# Redesigning a minibinder against V-type ATP synthase subunit F

The starting design is an 88-residue, three-helix minibinder, and its target is V-type ATP synthase subunit F.

Target sequence: MKNIACVGEREVVFPFKALGLEIRPVNTGEEAREAIEHFIKEGYVLIILQEDFVDAVSDLMAETEKVPYPAIFPIPGSRGGKGIALEVLREKIKKAIGADIF

Starting design: MKLLKKLLKLLKKILKIHIEAAEKKPSKEELKKEVEEIADALDEAAEIAEENEDEMDEEEKYIAKTLLAIMINIAADLIEKVKKKFKN

Modelled complex:
């Protein structure tokens, strides 16, 4: 299991290249969409996506939620990204810690 | 660098568990064990990030926080699906 890709502007995704992840620098929503479709076709299991491009691929993200993979996870594009991702993370931490359903 | 690769390894472990749980039809007991394994991996990842924060520059901290966030998201998704499957 090594098929993890990172899609976004070069500045955002390039640091992940040093970690050994596949990166796809893109500048437009159309390029991001093509990259996501490519990685889905290639059977990637996780696609990290700069949140600025989410609107361009929201339909693909909705379709992938119905299957085990790929998981498309948005990340901030500007270093000040404190929106939905942070709040979702905190809620998911609470759910993961408080797993009383067992 | 070495620390970030440890975090990536834990992410891959959590991701593998998540995929296997979705592809197989595990029993309730097997799912409980898988959720416990994910929780243990999350605890290890959080400890690595916290204990080594001072040794990381800002770019490394960004990568570490991002990897941890992804791990938590994958774990929470599995727990949510487990709750729906066994909810009465």
């Amino acid at each position: 299991m090594k098929n993890i890709a990172c899609v976004g502007e070069r500045e955002v995704v390039f640091p992940f290249k040093a970690l050994g992840l596949e990166i796809r620098p893109v500048n437009t929503g159309e390029e991001a969409r093509e990259a996501i479709e490519h990685f889905i076709k290639e059977g990637y299991v996780l696609i990290i996506l700069q949140e600025d491009f989410v609107d361009a691929v929201s339909d693909l993200m909705a379709e992938t939620e119905k299957v085990p993979y790929p998981a498309i996870f948005p990340i901030p594009g500007s270093r000040g990204g404190k929106g939905i991702a942070l709040e979702v993370l905190r809620e998911k931490i609470k759910k993961a810690i408080g797993a009383d359903i067992f | 660098m070495k620390l970030l690769k440890k975090l990536l390894k834990l992410l891959k472990k959590i991701l593998k568990i998540h995929i296997e749980a979705a592809e197989k039809k595990p029993s309730k007991e097997e799912l409980k064990k898988e959720v416990e394994e994910i929780a243990d991996a999350l605890d290890e990842a959080a400890e690595i990030a916290e204990e080594n924060e001072d040794e990381m520059d800002e770019e490394e901290k960004y990568i570490a926080k991002t990897l941890l966030a992804i791990m938590i998201n994958i774990a929470a998704d599995l727990i949510e699906k487990v709750k729906k499957k066994f909810k009465n």

Helices 1 and 3 form most of the binder's interface. On helix 1, Leu8 rests against target Leu19 and Leu21, while Leu15 and Ile19 meet target Val45. On helix 3, Tyr62, Ile63 and Thr66 gather around target Phe16, and Ile70 covers target Leu46, Ile48 and Phe73. Helix 2 touches the target's last residue, Phe102.

All structures and outcomes here are computed, not measured. Each trial modifies the baseline, meaning the best design so far.

## Trial 1: Leu67Met, Asn73Trp, Ile79Gln

With Leu67Met, Asn73Trp and Ile79Gln, predicted binding weakens relative to the baseline. Trp73 adds target Ala71 and Leu89 to its neighbours, but Gln79 gives up isoleucine's packing against target Ala96. Position 67 still just grazes target Leu19. The lost hydrophobic contact may outweigh the ring's wider reach.

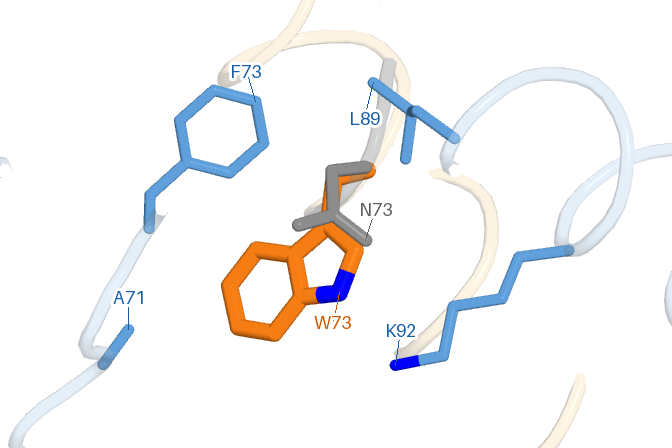
Asn73Trp beside target Ala71, Phe73, Leu89 and Lys92, with the old side chain gray, the new one orange and target residues blue. These views use one predicted model apiece and draw its polar contacts as dashes; the text follows the consensus of the predictions, so the two can differ.

## Trial 2: Lys12Tyr, Leu67Val

Under Lys12Tyr and Leu67Val, modelled binding is far worse. Lys12 lies against target Ile4 in the baseline, and Leu67 skims target Leu19. The variant cannot be placed reliably, so contacts cannot explain the loss.

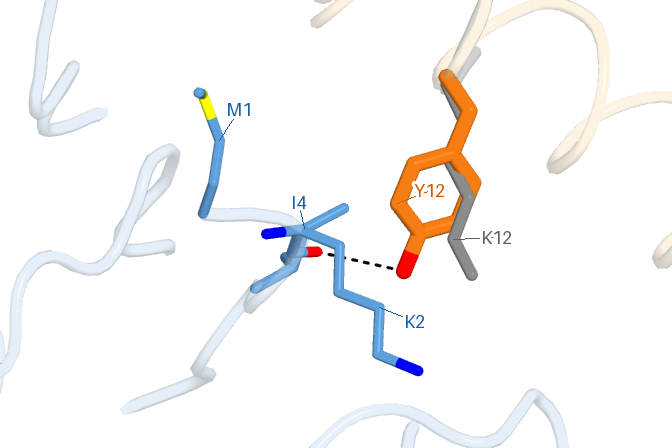
Lys12Tyr near target Met1, Lys2 and Ile4.

## Trial 3: Leu4Met, Leu11Met

According to the structural model, Leu4Met and Leu11Met leave binding about the same. On helix 1, Met11 settles more closely against target Leu46, while Met4, like leucine, only brushes target Leu19. Both swaps preserve hydrophobicity and rough size, which may be why they matter little. Neither is kept.

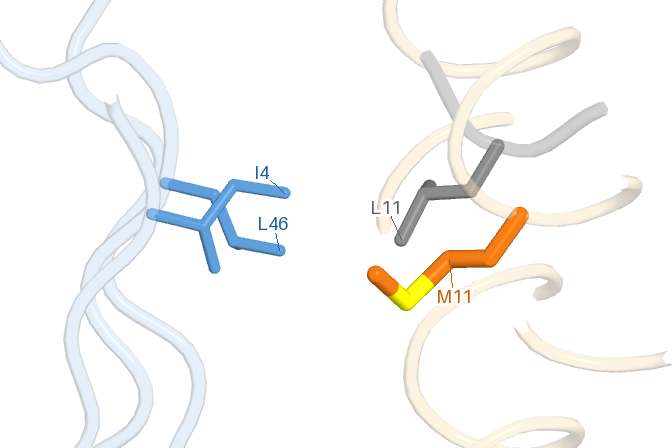
Leu11Met with target Ile4 and Leu46.

## Trial 4: Leu11Pro, Glu59Leu, Asp77Ala, Val82Pro

This trial brings Leu11Pro, Glu59Leu, Asp77Ala and Val82Pro; binding drops sharply, per the model. No dependable pose emerges. In the baseline, Glu59 meets target Pro15 and Val82 meets target Phe102, while the other two make glancing contact. Proline lacks the backbone hydrogen a helix needs, so damage to helices 1 and 3 is plausible.

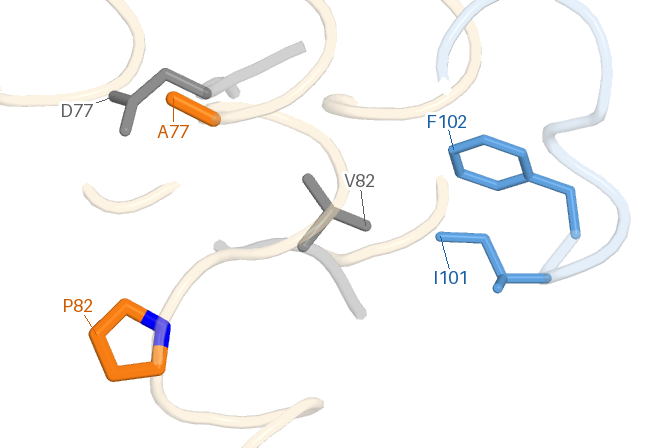
Val82Pro and Asp77Ala laid onto the earlier pose, with target Ile101 and Phe102.

## Trial 5: Lys5Glu, Tyr62Phe, Ala69Gly, Ile70Ala

The Lys5Glu, Tyr62Phe, Ala69Gly and Ile70Ala variant looks like a better binder in the prediction. Position 62 loses its hydrogen bond to the backbone of target Pro76, but the ring now nestles among target Val12, Phe16, Ile75 and Pro76. That nonpolar pocket may prefer a ring without a hydroxyl.

Gly69 and Ala70 trim helix 3 near target Phe73, Glu5 stays peripheral, and binder Leu11 and Leu15 gain packing against target Leu46. No change is isolated, and all four enter the baseline.

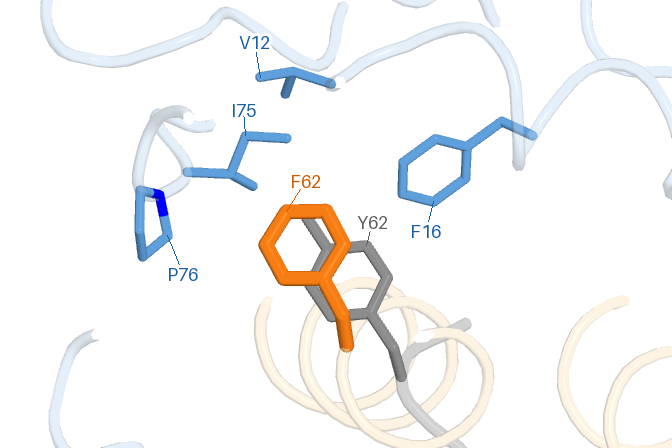
Tyr62Phe among target Val12, Phe16, Ile75 and Pro76.

## Trial 6: Leu15Val, Phe62Trp

For Leu15Val and Phe62Trp, the prediction is weaker binding. The shorter Val15 no longer reaches target Leu46. Trp62 leaves target Phe16 and Ile75 for target Gly77 and Ser78, hydrogen-bonding to the glycine's backbone. That bond apparently does not repay the packing lost at the two sites.

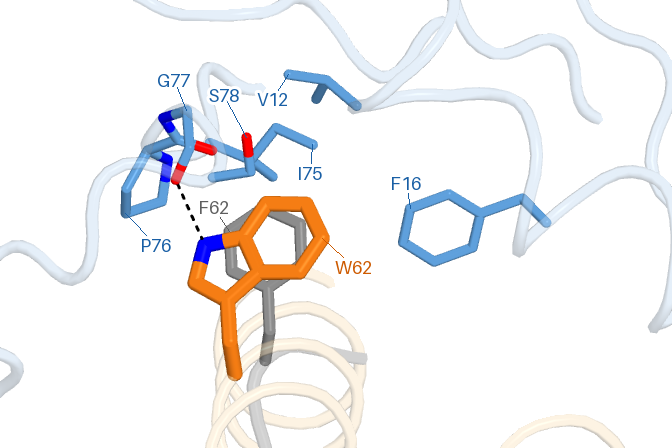
Phe62Trp with target Val12, Phe16 and Ile75 through Ser78.

## Trial 7: Glu53Pro, Glu59Pro, Leu67Met, Ile79Gln

Under Glu53Pro, Glu59Pro, Leu67Met and Ile79Gln, computed binding is far worse, with no trustworthy pose. In the baseline, Glu53 touches target Leu86, Glu59 target Pro15, and Ile79 target Ala96 and Ile101. Prolines may distort helices 2 and 3, although the other two changes also appeared in the weaker variant of trial 1.

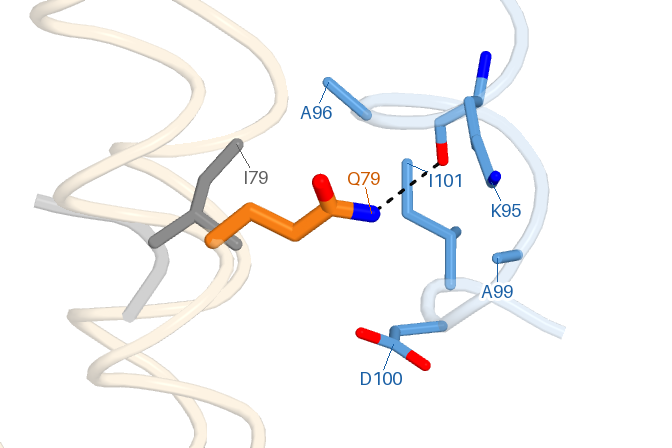
Ile79Gln near target Lys95, Ala96 and Ile101.

## Trial 8: Lys12Glu, Lys65Leu

According to the model, Lys12Glu and Lys65Leu increase binding. Lys65 touched only target Leu86; in a shifted pose, Leu65 also reaches target Leu89, Arg90, Ile93, Ile101 and Phe102. Removing a charge from this largely hydrophobic patch probably lets the target's tail pack around helix 3.

Target Phe102 leaves binder Lys32 for Ala49 and Glu53, while binder position 12 switches from target Ile4 to target Met1. Either change could contribute, and both carry forward.

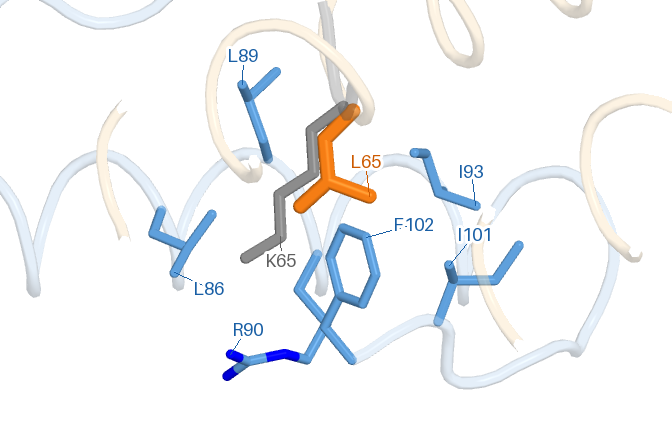
Lys65Leu with target Leu86, Leu89, Arg90, Ile93, Ile101 and Phe102, the old binder laid onto the new pose.

## Trial 9: Leu4Val, His18Val

Next come Leu4Val and His18Val; binding holds roughly steady, per the model. Val4 keeps the contact with target Leu19. Val18 loses histidine's hydrogen bond to the backbone of target Pro68, suggesting that this bond is dispensable. The baseline stays.

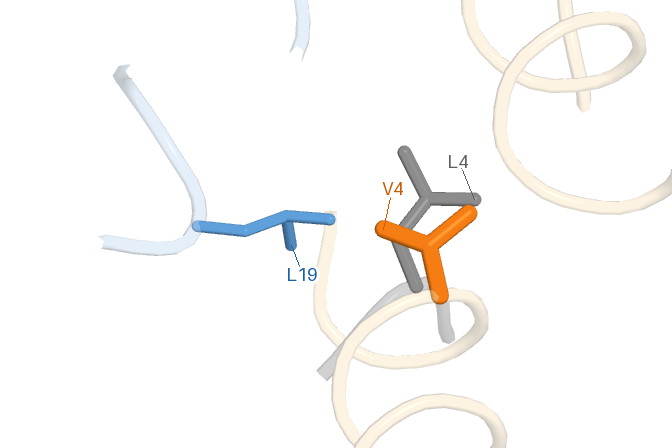
Leu4Val beside target Leu19.

## Trial 10: Met1Lys, Glu53Pro, Lys61Glu

The Met1Lys, Glu53Pro and Lys61Glu variant is predicted to be a worse binder. Glu61 gains a salt bridge to target Arg90, but binder positions 49, 53, 56 and 61 all let go of target Phe102, and position 1 loses target Leu19. The new charge pair seems a poor trade for that packing.

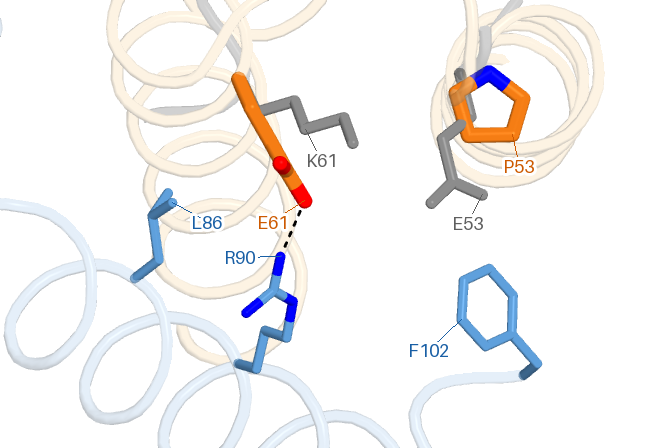
Lys61Glu and Glu53Pro with target Leu86, Arg90 and Phe102.

## Trial 11: Glu12Phe, Leu65Met

With Glu12Phe and Leu65Met, expected binding weakens. Phe12 adds contact with target Ile4, but Met65 loses target Leu86, Ile101 and Phe102, and binder Lys61, Ala64 and Leu68 also part from the target's tail. Methionine is hydrophobic too, so leucine's branched shape may matter here.

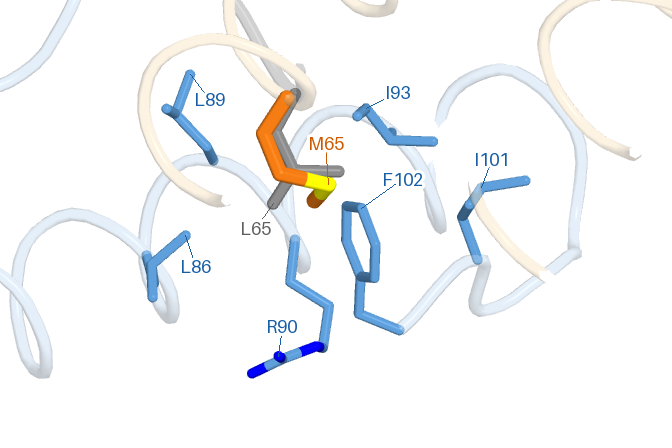
Leu65Met among target Leu86, Leu89, Arg90, Ile93, Ile101 and Phe102.

## Trial 12: Leu15Trp, Lys61Leu, Phe62Met, Ile63Val

Under Leu15Trp, Lys61Leu, Phe62Met and Ile63Val, modelled binding is far worse. Trp15 exchanges target Ile4 and Leu46 for Tyr69 and Ala71. Leu61 loses target Phe102, and Met62 withdraws from target Phe16, Ile75 and Pro76, while Val63 keeps its partners. Disturbing several hydrophobic patches at once could explain so large a drop.

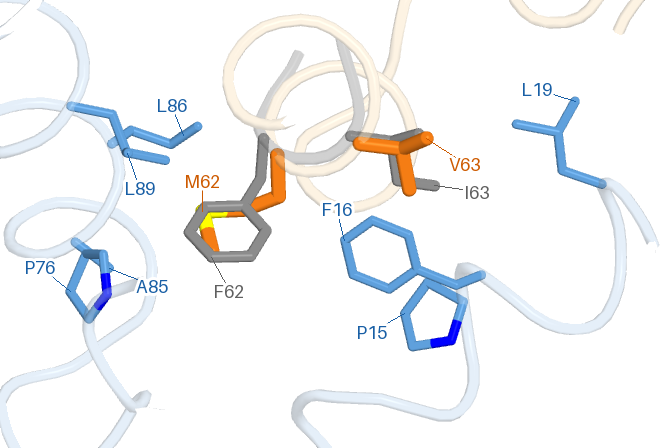
Phe62Met and Ile63Val near target Pro15, Phe16, Pro76, Ala85, Leu86 and Leu89.

## Trial 13: Asp43Lys, Ile63Val, Asn73Lys

According to the structural model, Asp43Lys, Ile63Val and Asn73Lys increase binding. Lys73 retains target Phe73, adds target Ala71 and forms a salt bridge with target Glu65. Lysine seems well suited, with a nonpolar stem to lie along the strand and a charged tip to reach the acid.

Val63 still meets target Pro15 and Phe16, and Lys43 has no consistent target partner. The bridge is thus a likely but unproven cause. All three changes join the baseline.

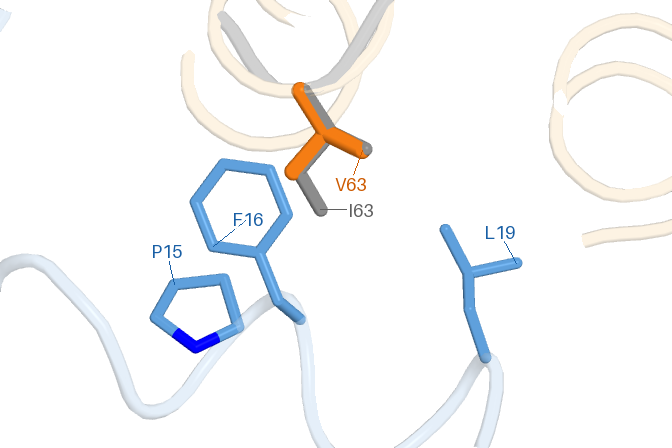
Ile63Val beside target Pro15, Phe16 and Leu19.

## Trial 14: Leu4Glu, Leu11Trp, Leu68Tyr

Here the changes are Leu4Glu, Leu11Trp and Leu68Tyr; predicted binding falls steeply. Glu4 sets a charge against target Leu19, and Tyr68 loses target Ile101. Trp11 keeps its contacts, but binder Leu8 loses target Leu21 and binder Leu15 loses target Leu46, perhaps because the bulky ring props helix 1 away.

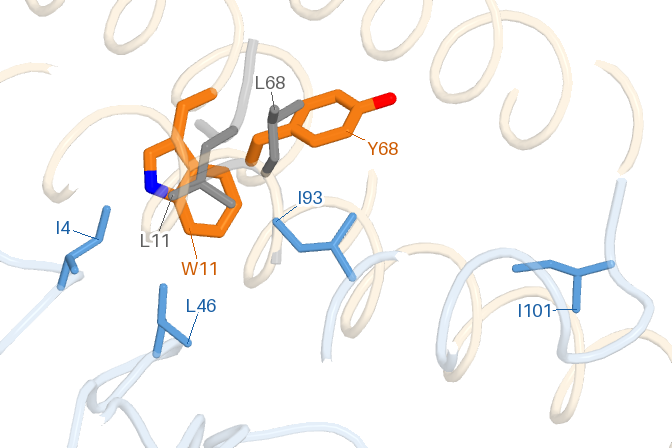
Leu68Tyr and Leu11Trp with target Ile4, Leu46, Ile93 and Ile101.

## Trial 15: Met1Trp, Met56Val, Lys61Glu, Thr66His

The Met1Trp, Met56Val, Lys61Glu and Thr66His variant looks like a far worse binder in the model, and its placement is uncertain. In the baseline, binder Met1 touches target Leu19, Met56 and Lys61 flank target Phe102, and Thr66 fits among target Phe16, Ile48 and Ile75. Histidine might crowd that site, but this is only a guess.

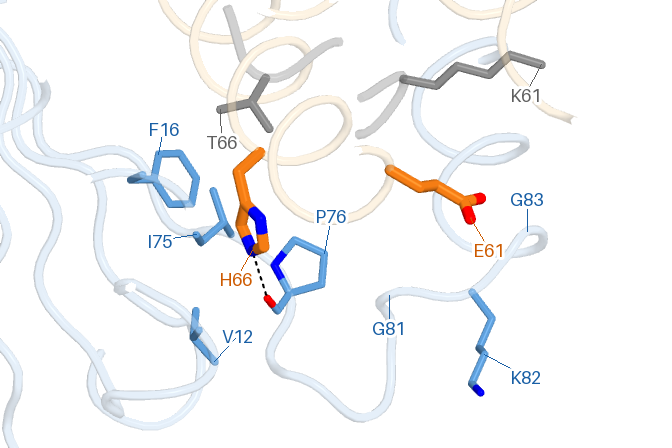
Thr66His and Lys61Glu near target Val12, Phe16, Ile75, Pro76 and Lys82.

## Trial 16: Met1Val, Ala22Met, Ala64Asp

For Met1Val, Ala22Met and Ala64Asp, computed binding is much weaker. The pose moves, and although Met22 adds target Val67, Val1 loses target Leu19 and Asp64 loses target Phe102. Binder Ala49 and Glu50 also release the tail. A carboxylate is probably unwelcome where alanine lay against an aromatic ring.

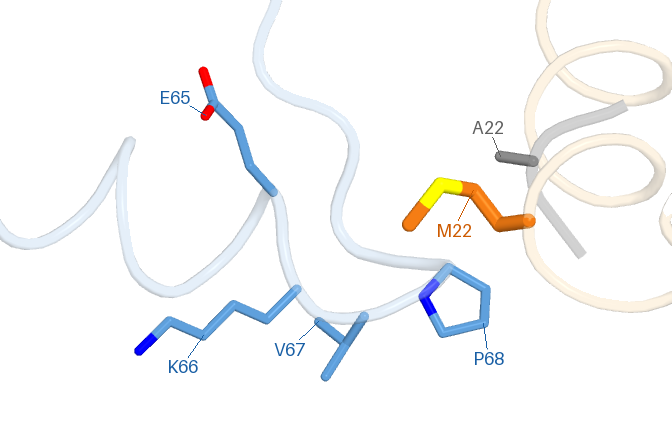
Ala22Met with target Glu65 through Pro68, the old binder laid onto the new pose.

## Trial 17: Glu59Arg, Lys61Met, Phe62Gln, Leu65Glu

Under Glu59Arg, Lys61Met, Phe62Gln and Leu65Glu, predicted binding is far worse. Arg59 forfeits the salt bridge to target Lys82, and Met61 and Gln62 make no lasting contact. In the altered pose, binder Glu65 leaves its hydrophobic cluster for target Gly83 and Ile84. Making both 62 and 65 polar likely removes the centre of the interface.

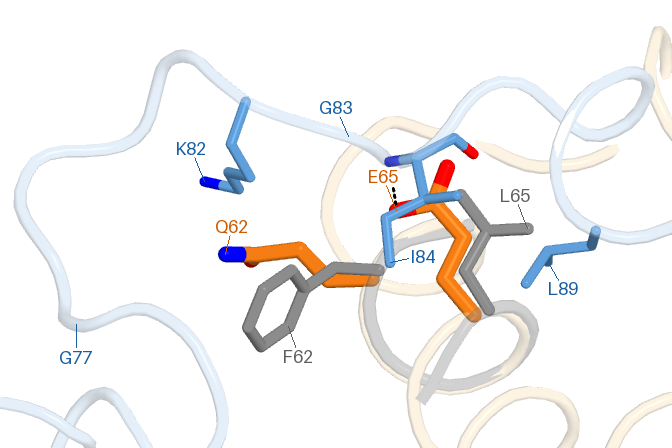
Leu65Glu and Phe62Gln with target Gly77, Lys82, Gly83, Ile84 and Leu89, the old binder laid onto the new pose.

## Trial 18: Leu8Phe, Leu11Phe, Glu50Arg, Ile72Leu

According to the model, Leu8Phe, Leu11Phe, Glu50Arg and Ile72Leu greatly decrease binding. Phe8 adds target Ile4, Phe11 and Arg50 keep their partners, and Leu72 loses target Ala96. Binder Met1 and Leu4 come off target Leu19, and Leu15 comes off target Leu46. As in trial 14, added rings may keep helix 1 from lying flat.

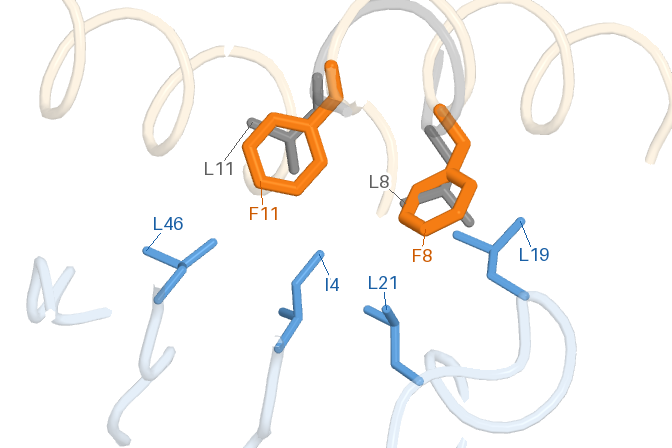
Leu8Phe and Leu11Phe with target Ile4, Leu19, Leu21 and Leu46.

## The final design

The best design comes from trial 13 and is predicted to bind far better than the start. It carries Lys5Glu, Lys12Glu, Asp43Lys, Tyr62Phe, Ile63Val, Lys65Leu, Ala69Gly, Ile70Ala and Asn73Lys.

Final sequence: MKLLEKLLKLLEKILKIHIEAAEKKPSKEELKKEVEEIADALKEAAEIAEENEDEMDEEEKFVALTLLGAMIKIAADLIEKVKKKFKN

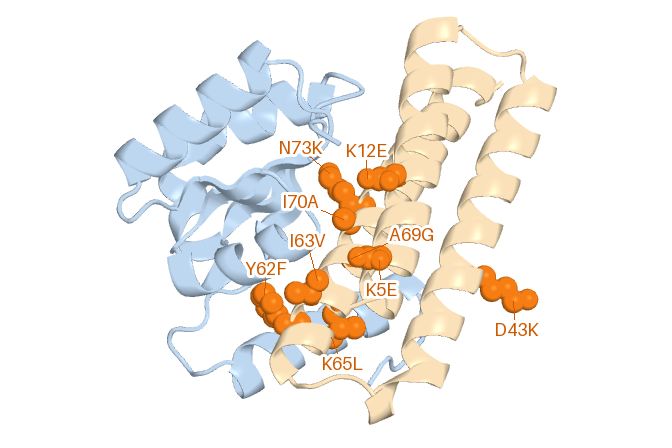
The final complex, with the target pale blue, the binder pale orange and side chains that differ from the start as orange spheres.

## What this target wants

The predictions favor a closely fitted hydrophobic face on helix 3, though changes always came in groups and individual roles are inferred. At binder position 62, they favor phenylalanine against target Val12, Phe16, Ile75 and Pro76. At 65, they favor leucine between the target helix bearing Leu86, Leu89 and Ile93 and the tail residues Ile101 and Phe102. Binder Ala49, Glu53, Met56, Lys61 and Ala64 complete the seat for that terminal ring.

Around this centre, the favored design has small residues at 69 and 70, and salt bridges from binder Lys73 to target Glu65 and binder Glu59 to target Lys82. On helix 1, leucines at 8, 11 and 15 cover target Ile4, Leu21 and Leu46, while position 4 tolerates methionine or valine.

The predictions disfavor variants with helical prolines, aromatic rings at 8, 11, 12 or 15, and polar or charged replacements at 62, 64 and 65. A new hydrogen bond or salt bridge is not expected to help if it costs the central hydrophobic packing.